Student: The target is an acyl-CoA thioesterase from Halobacteria.

Target sequence: MGNAGGGTERDLCITVIFRVMFEHEWKCHWGQVDPAGIAYYPRLVDAMHEAGEEFMESIGISYMDVNEFDMDLPLVAMDMEFRKPVFVGDTISIEVEPDIGTKSLGFDFTARHEDGEIAFEGHEQHVCVDKNKQSMVIPDKVRDPLEEAIE

Starting binder: SNKRRPNFIIILPNGKTMDISLQLDKNGKLVAFIRTSDGDDYAVKEEDLPDFLFDYLIDLGYSEDDSRELTRQITAVVRENAKLL

Backbone model:
Amino acid sequence: MGNAGGGTERDLCITVIFRVMFEHEWKCHWGQVDPAGIAYYPRLVDAMHEAGEEFMESIGISYMDVNEFDMDLPLVAMDMEFRKPVFVGDTISIEVEPDIGTKSLGFDFTARHEDGEIAFEGHEQHVCVDKNKQSMVIPDKVRDPLEEAIE
Amino acid sequence: SNKRRPNFIIILPNGKTMDISLQLDKNGKLVAFIRTSDGDDYAVKEEDLPDFLFDYLIDLGYSEDDSRELTRQITAVVRENAKLL
């Protein structure tokens, strides 16, 4: 067994985990800013939520599919941390990573300026419920595309 | 517009990680967005990547020889997978 400073090529290896991340592009327009030209925070909340909806659409799960499955995914919690301001005319890229549980669906969001600086980070937590508003296991028709998107 | 892009999690021998996302800028040049497990964020142009990695690894406490080797390994992964863009 080599020591911590032992220098064989086999002891000095990185591990690489490859994945493909969904991104939603969002441009800040005049109607979304204060007098200083800085995006008003509720507009960024809307952009974050839209990114989650666009992600679900991209894997084939639309609002029509949720309705036809006699299920709903109400939002039960969210948080955001604002970093670098977003100015009118800026384009940000919002990365979406799903976190699927047995009866819950979370989304982690990272929004970046074109130069790579983080504009905001956030999380949305949804719970899968039936028509009686009782929690239920996420159906395979929804779970399977989500699990494939993570892989 | 919406898209999917390559994202790599590099696990260094000391257990620290780098989450690396690749993107082309407006001029078609590769930029690596790197988030470290220490919570730091960097945006690094491809041409600067080897120097950035070497300096970062030295600051983590790797020897010069080890930093050079890890830089070579990480740079190779980035360049190979940039072809997906």
């Amino acid at each position: 067994m080599g020591n911590a400073g032992g220098g064989t090529e086999r002891d000095l290896c990185i591990t690489v985990i490859f994945r493909v991340m969904f991104e939603h592009e969002w441009k800040c327009h005049w109607g979304q800013v204060d007098p200083a030209g800085i995006a008003y925070y509720p507009r960024l909340v809307d952009a974050m939520h839209e990114a989650g909806e666009e992600f679900m659409e991209s894997i084939g799960i639309s609002y029509m599919d949720v309705n036809e499955f006699d299920m709903d995914l109400p939002l039960v919690a969210m948080d955001m941390e604002f970093r670098k301001p977003v100015f009118v005319g800026d384009t940000i890229s919002i990365e979406v990573e799903p976190d699927i549980g047995t009866k819950s669906l979370g989304f982690d969001f990272t929004a970046r300026h074109e130069d790579g600086e983080i504009a905001f980070e956030g999380h949305e937590q949804h719970v899968c419920v039936d028509k009686n508003k009782q929690s239920m296991v996420i159906p395979d028709k929804v779970r399977d595309p989500l699990e494939e998107a993570i892989e | 517009s919406n898209k999917r892009r390559p994202n790599f999690i590099i696990i260094l021998p000391n257990g620290k990680t780098m989450d690396i996302s690749l993107q082309l800028d407006k001029n078609g040049k590769l930029v690596a967005f790197i988030r470290t497990s220490d919570g730091d964020d960097y945006a690094v142009k491809e041409e600067d990547l080897p120097d950035f990695l070497f300096d970062y690894l030295i600051d983590l406490g790797y020897s010069e020889d080890d930093s050079r080797e890890l830089t070579r390994q990480i740079t190779a992964v980035v360049r190979e997978n940039a072809k997906l863009l």

All structures and effects on binding discussed here are computed predictions, not measurements. What does Asn2Met/Arg5Pro/Gln73Met do to the starting binder?

Tutor: It scores about the same, so the start remains our baseline. There, binder Asn2 hydrogen-bonds to target His24 and Glu54, Arg5 forms a salt bridge with target Glu23, and Gln73 bonds to the target backbone at Leu12 and Ile14. The variant cannot be placed reliably, so what becomes of those contacts is uncertain.

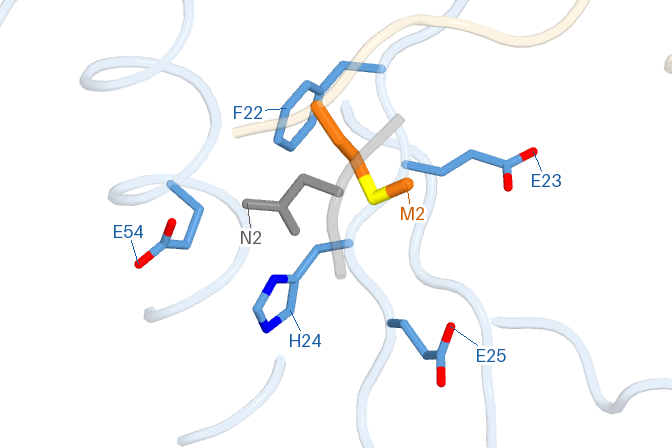
Asn2Met overlaid on the earlier pose, with the old side chain gray, the new one orange, and target residues including Phe22, His24 and Glu54 blue. These views use one predicted model apiece and draw its polar contacts as dashes; the text counts only contacts that most of the models share.

Student: What about the single replacement Pro6Glu?

Tutor: The predicted effect is neutral. Pro6, in the binder's first strand, rests against target Phe18, which glutamate only grazes. Binder Ile9 meanwhile gains contact with target Arg19. Proline stays.

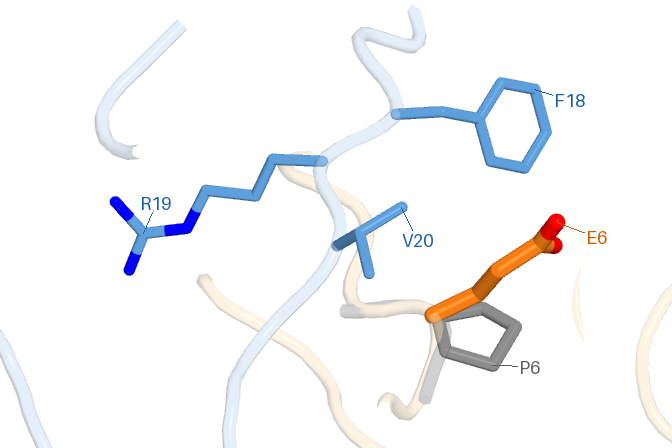
Pro6Glu beside target Phe18, Arg19 and Val20.

Student: How does Arg4Met/Arg5Lys/Phe33Ser fare?

Tutor: The modelled interface improves greatly, and this becomes the baseline. Binder Arg4 touched target Val20, while Met4 also reaches Met21 and Phe22, a nonpolar patch that plausibly suits it. Lys5 preserves the backbone bond to target Met21 and the salt bridge to Glu23.

In the binder's third strand, Ser33 still touches target Arg112 and trades packing against Gly116 for a hydrogen bond to its backbone. Binder Gln23 gains bonds to the target backbone at His113 and Glu114, although binder Asp41 loses its salt bridge to Arg112. No single replacement can take the credit.

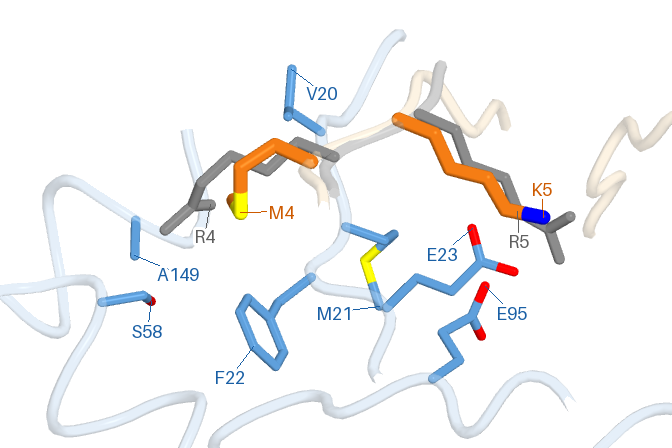
Arg4Met and Arg5Lys along target Val20, Met21, Phe22 and Glu23.

Student: From that baseline, what does Asn2Ala/Lys26Met/Glu69Asp do?

Tutor: It scores below the baseline. Ala2 still touches target Phe22 but lacks the amide that bonded to His24 and Glu54. In the binder's second helix, the shorter Asp69 hardly reaches target Leu12, while position 26 only brushes target Glu114 either way. The losses at positions 2 and 69 could both contribute.

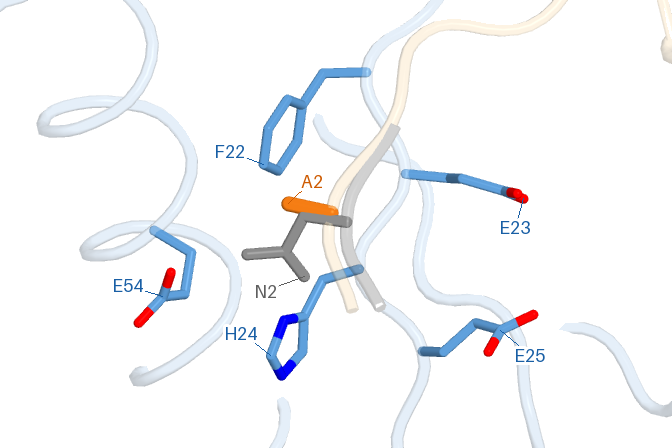
Asn2Ala near target Phe22, His24 and Glu54.

Student: And Ile11Gln?

Tutor: The prediction hardly moves, and isoleucine stays. Glutamine gives up packing against target Thr15 and Ile17 but retains the backbone hydrogen bond to Thr15. At this end of the strand, backbone pairing may matter more than the side chain.

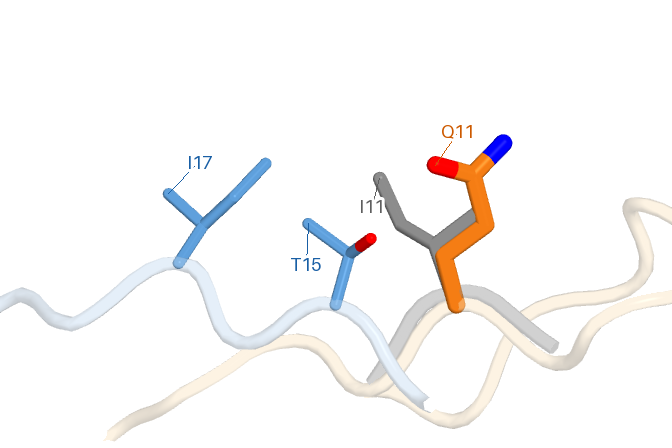
Ile11Gln opposite target Thr15 and Ile17.

Student: The next step is Phe8His/Gln23His/Asn81Ala. What happens?

Tutor: The design is less likely to bind, by the model. His8 touches target Val16 and Phe18, as phenylalanine did. In the binder's second strand, His23 keeps the bond to the target backbone at Glu114 and touches Gly116, but loses the bond to His113. Ala81 gives up contact with target Phe18. This step cannot separate those effects.

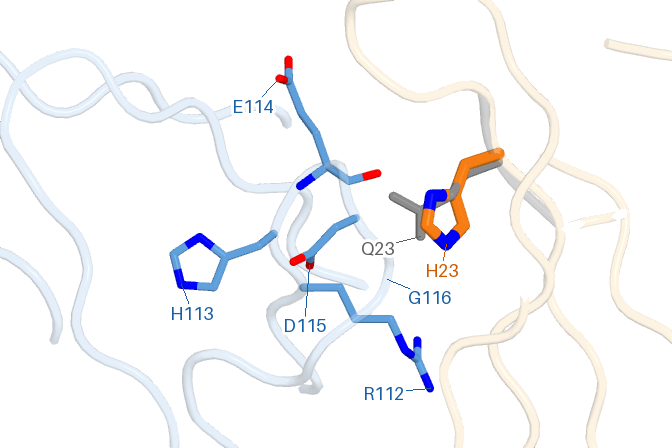
Gln23His beside the target stretch from Arg112 to Gly116.

Student: What comes of Lys5Gln/Ile9Pro/Arg35Pro?

Tutor: The predicted effect is strongly negative, and no dependable binding arrangement emerges. In the baseline, Lys5 and Arg35 form salt bridges with target Glu23 and Glu121, and Ile9 pairs its backbone with target Ile17. The replacements remove both charges and put proline, which has no backbone amide hydrogen, into two strands. That could disturb the pairing or the binder's own fold.

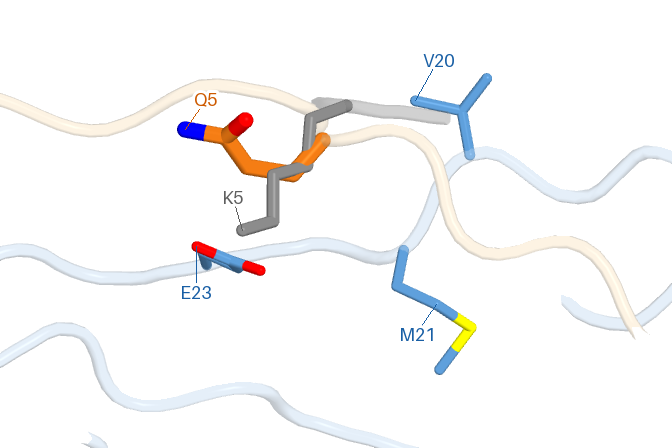
Lys5Gln with target Val20, Met21 and Glu23.

Student: How about Asn7Asp/Gln23Gly/Asp41Glu?

Tutor: It scores far below the baseline. Binder Asp7 gains a salt bridge to target Arg19 but also sits near the negative Glu95, which loses its hydrogen bond from binder Ser21. Gly23 has no side chain to reach target His113 and Glu114, while Glu41 makes much the same contacts as aspartate. Repulsion and lost bonds may outweigh the new charge pair.

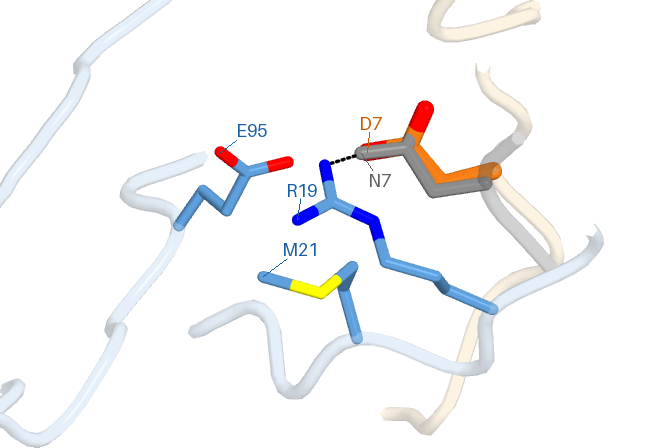
Asn7Asp among target Arg19, Met21 and Glu95.

Student: And Asn7Ala/Phe8Ser/Ile9Val?

Tutor: That comes out about level, so the baseline stands. Ser8 largely gives up the packing against target Val16 and Phe18, but Ala7 and Val9 keep their backbone bonds to target Arg19 and Ile17. Binder Ser1 and Lys3 gain polar contacts with target Glu25 and Glu23. Those gains may compensate, or this stretch may simply tolerate smaller side chains.

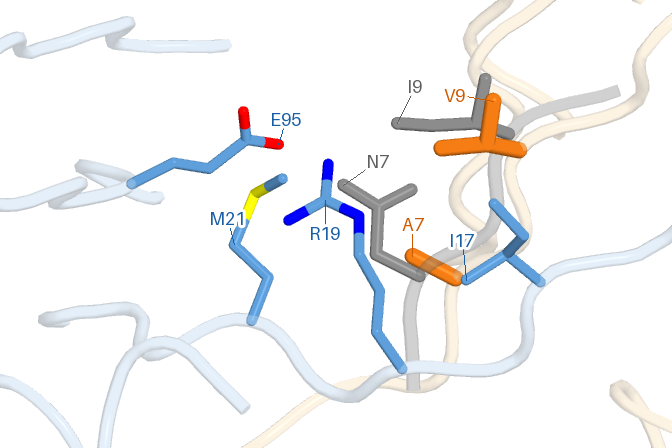
Asn7Ala and Ile9Val with target Ile17, Arg19, Met21 and Glu95.

Student: What does Pro6Leu do?

Tutor: There is no appreciable predicted change. In this baseline Pro6 only skims target Arg19 and Val20, whereas leucine lies against Phe18. However, binder Ser21 and Arg35 lose hydrogen bonds to target Glu95 and Thr110, perhaps offsetting that packing. Leucine is not kept.

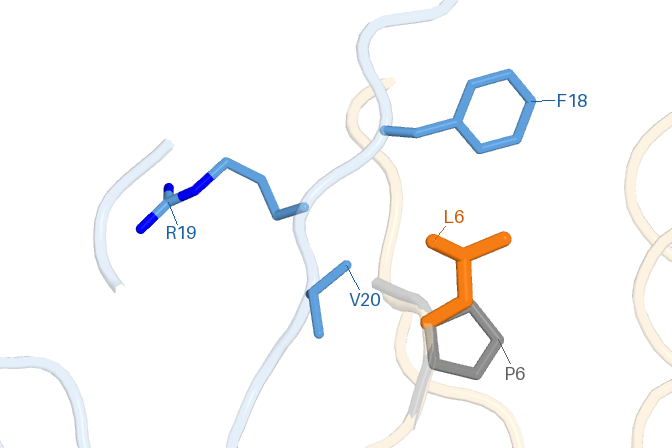
Pro6Leu next to target Phe18, Arg19 and Val20.

Student: What about Met4Glu?

Tutor: The modelled interface deteriorates. Methionine covered target Val20, Met21 and Phe22, while glutamate touches only Val20. Binder Asp41 also loses its salt bridge to target Arg83. A carboxylate is costly to take out of water, so this isolated replacement suggests that the patch prefers a nonpolar partner.

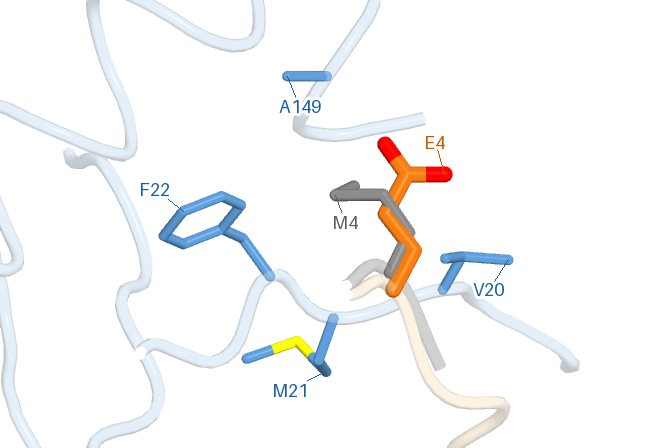
Met4Glu with target Val20, Met21, Phe22 and Ala149.

Student: How does Asn2Leu/Lys5Val/Ala43Arg compare?

Tutor: By the model, it is much less likely to bind. Its placement is too uncertain to read contacts from. Leucine cannot reproduce Asn2's side-chain bonds to target His24 and Glu54, nor valine Lys5's salt bridge to target Glu23. Ala43, in the binder's fourth strand, sat against target Gly116 and Glu117, where arginine may be too bulky.

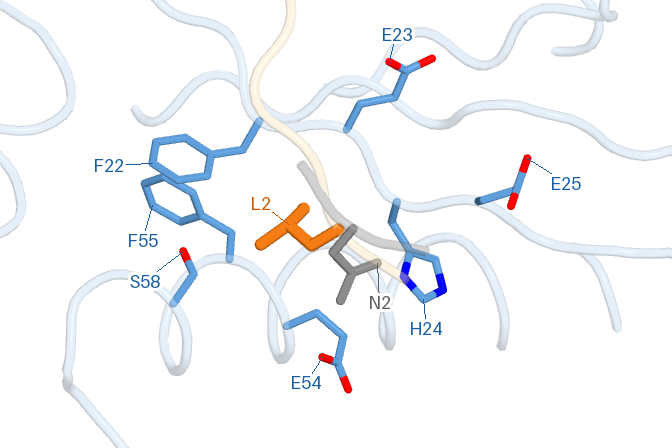
Asn2Leu with target residues including Phe22, His24 and Glu54.

Student: And Asn2Asp/Lys5Met/Ala43Asn, at the same positions?

Tutor: This also scores far below the baseline. Asp2 still bonds to target His24 but brings a negative charge near Glu54. Met5 keeps the backbone pairing without the salt bridge, and Asn43 loses contact with target Glu117. Binder Ser33 also loses its bond to target Gly116. Poorer charge matching and crowding are both plausible causes.

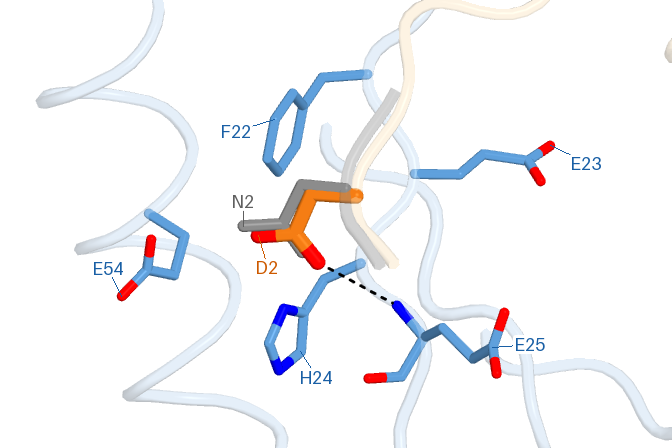
Asn2Asp near target Phe22, His24, Glu25 and Glu54.

Student: What follows from Met4Lys/Lys5Pro/Ile9Val?

Tutor: The modelled interface deteriorates sharply. Lys4 leaves the nonpolar patch for target Glu23. Pro5 loses both the backbone bond to target Met21 and the salt bridge, and binder Lys3 loses its backbone bond to Glu23. Val9 keeps isoleucine's contacts, so the trouble seems to lie where the strand begins. Proline may contribute, though it was also present in the neutral first step, against a different baseline.

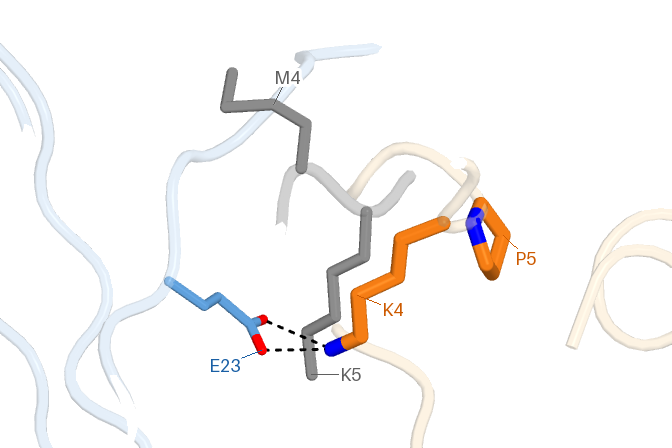
Met4Lys and Lys5Pro near target Glu23, with the old binder overlaid on the new pose.

Student: What does Ser1Thr change?

Tutor: It scores level with the baseline, and serine stays. Ser1 makes a backbone hydrogen bond with target Glu25, and Thr1 also bonds to that residue. Either small polar residue seems acceptable at the binder's tip.

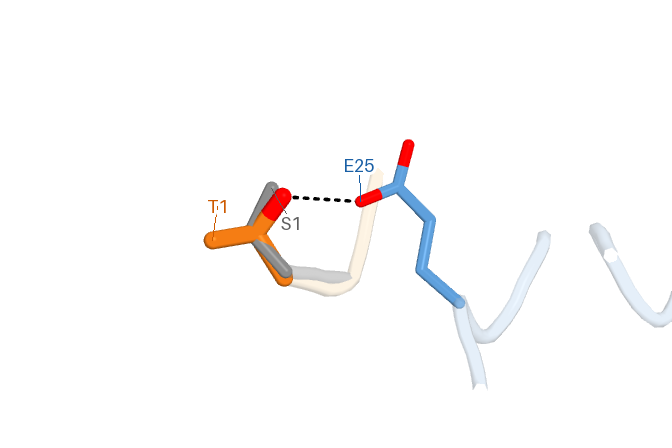
Ser1Thr beside target Glu25.

Student: And Ala43Ile?

Tutor: The predicted effect is large and negative. Isoleucine touches target Gly116 and Glu117 just as alanine did, while binder Asp41 loses its packing against target Ile118. That modest change hardly explains the size of the effect. A branched side chain may fit poorly against this loop, consistent with the steps containing the larger arginine and asparagine.

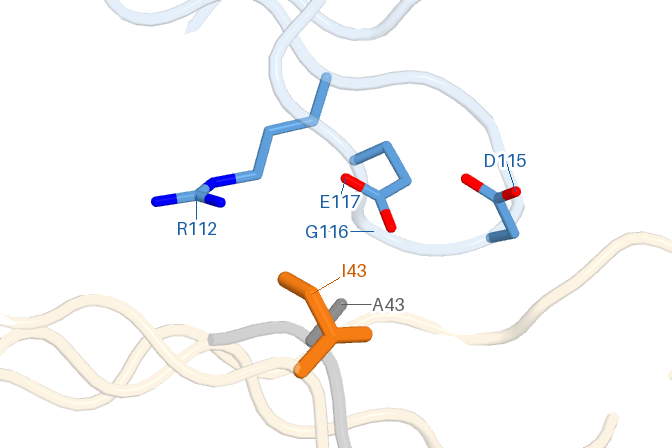
Ala43Ile with target Arg112, Asp115, Gly116 and Glu117.

Student: What happens with Phe8Pro?

Tutor: The design is more likely to bind, by the model, and becomes the baseline. Pro8 keeps contact with target Phe18 but not Val16. Binder Lys5 gains a salt bridge to target Glu95 and Ile9 gains packing against target Ile17, although Gln23 and Asn81 lose contacts.

The backbone bonds here come from binder positions 7 and 9, so proline can sit between them without removing one. Its ring may hold the strand in a useful shape. That is an inference, but smaller size alone is not an obvious explanation, since the step containing Ser8 brought no gain.

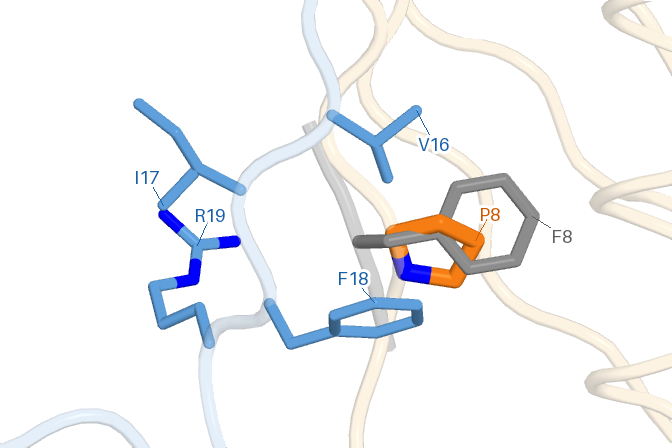
Phe8Pro opposite target Val16, Ile17, Phe18 and Arg19.

Student: With Pro8 in place, how does Lys5Trp fare?

Tutor: It scores below the new baseline. Tryptophan retains the backbone bond to target Met21 but loses the packing against Glu23 and the salt bridges to Glu23 and Glu95. A flexible, positive side chain appears to suit these acidic neighbours better than a neutral ring.

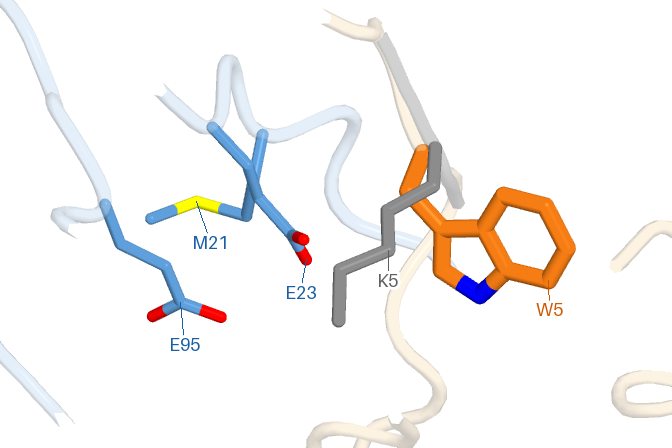
Lys5Trp with target Met21, Glu23 and Glu95.

Student: What about Pro13Leu?

Tutor: The modelled interface deteriorates badly. Pro13, in the loop after the binder's first strand, rested on target Leu12, whereas leucine merely grazes Ile14. Binder Pro8 now meets target Arg19 and Met21, and Lys5 loses its bridge to target Glu95. The strand seems to have slipped, suggesting that Pro13 helps set its alignment.

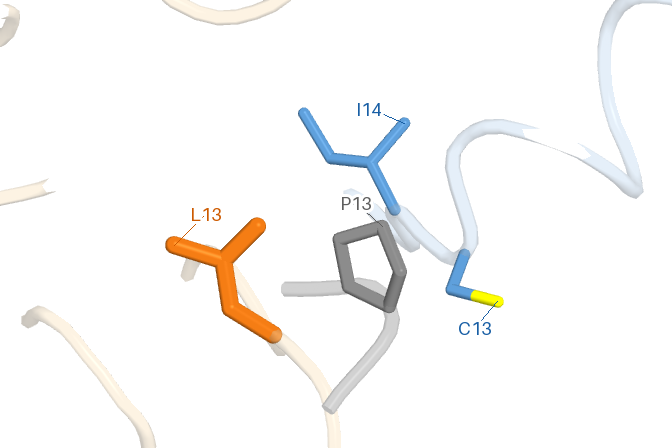
Pro13Leu near target Cys13 and Ile14, with the old binder overlaid on the new pose.

Student: Which design is best overall?

Tutor: The one carrying Arg4Met/Arg5Lys/Phe8Pro/Phe33Ser. It scores far above the start, and its interface is predicted with confidence.

Final binder: SNKMKPNPIIILPNGKTMDISLQLDKNGKLVASIRTSDGDDYAVKEEDLPDFLFDYLIDLGYSEDDSRELTRQITAVVRENAKLL

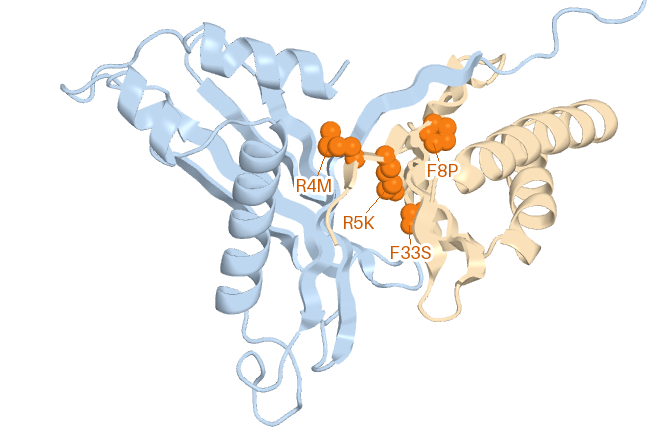
The final complex, with the target pale blue, the binder pale orange and the side chains that differ from the start as orange spheres.

Student: So what does this target want from a binder?

Tutor: The predictions favor a paired strand, with binder positions 3, 5, 7, 9 and 11 bonding to the backbones of target Glu23, Met21, Arg19, Ile17 and Thr15. Along it, they favor nonpolar methionine at 4 against target Val20 and Phe22, a positive side chain at 5 for target Glu23 and Glu95, and prolines at 8 and 13. Positions 1, 6 and 11 tolerate the replacements tried.

Beside the target loop around Gly116, they favor small alanine at binder position 43. Hydrogen-bonding side chains at 2, 23 and 33 also look useful, though that evidence comes from combined replacements. The binder's second helix covers target Leu12, Ile14 and Val16.

The predictions argue against bulk at 43, glutamate at 4, losing the charge at 5, and anything that unpairs or shifts the strand. More tentatively, they discourage acidic side chains at 2 and 7, beside target Glu54 and Glu95.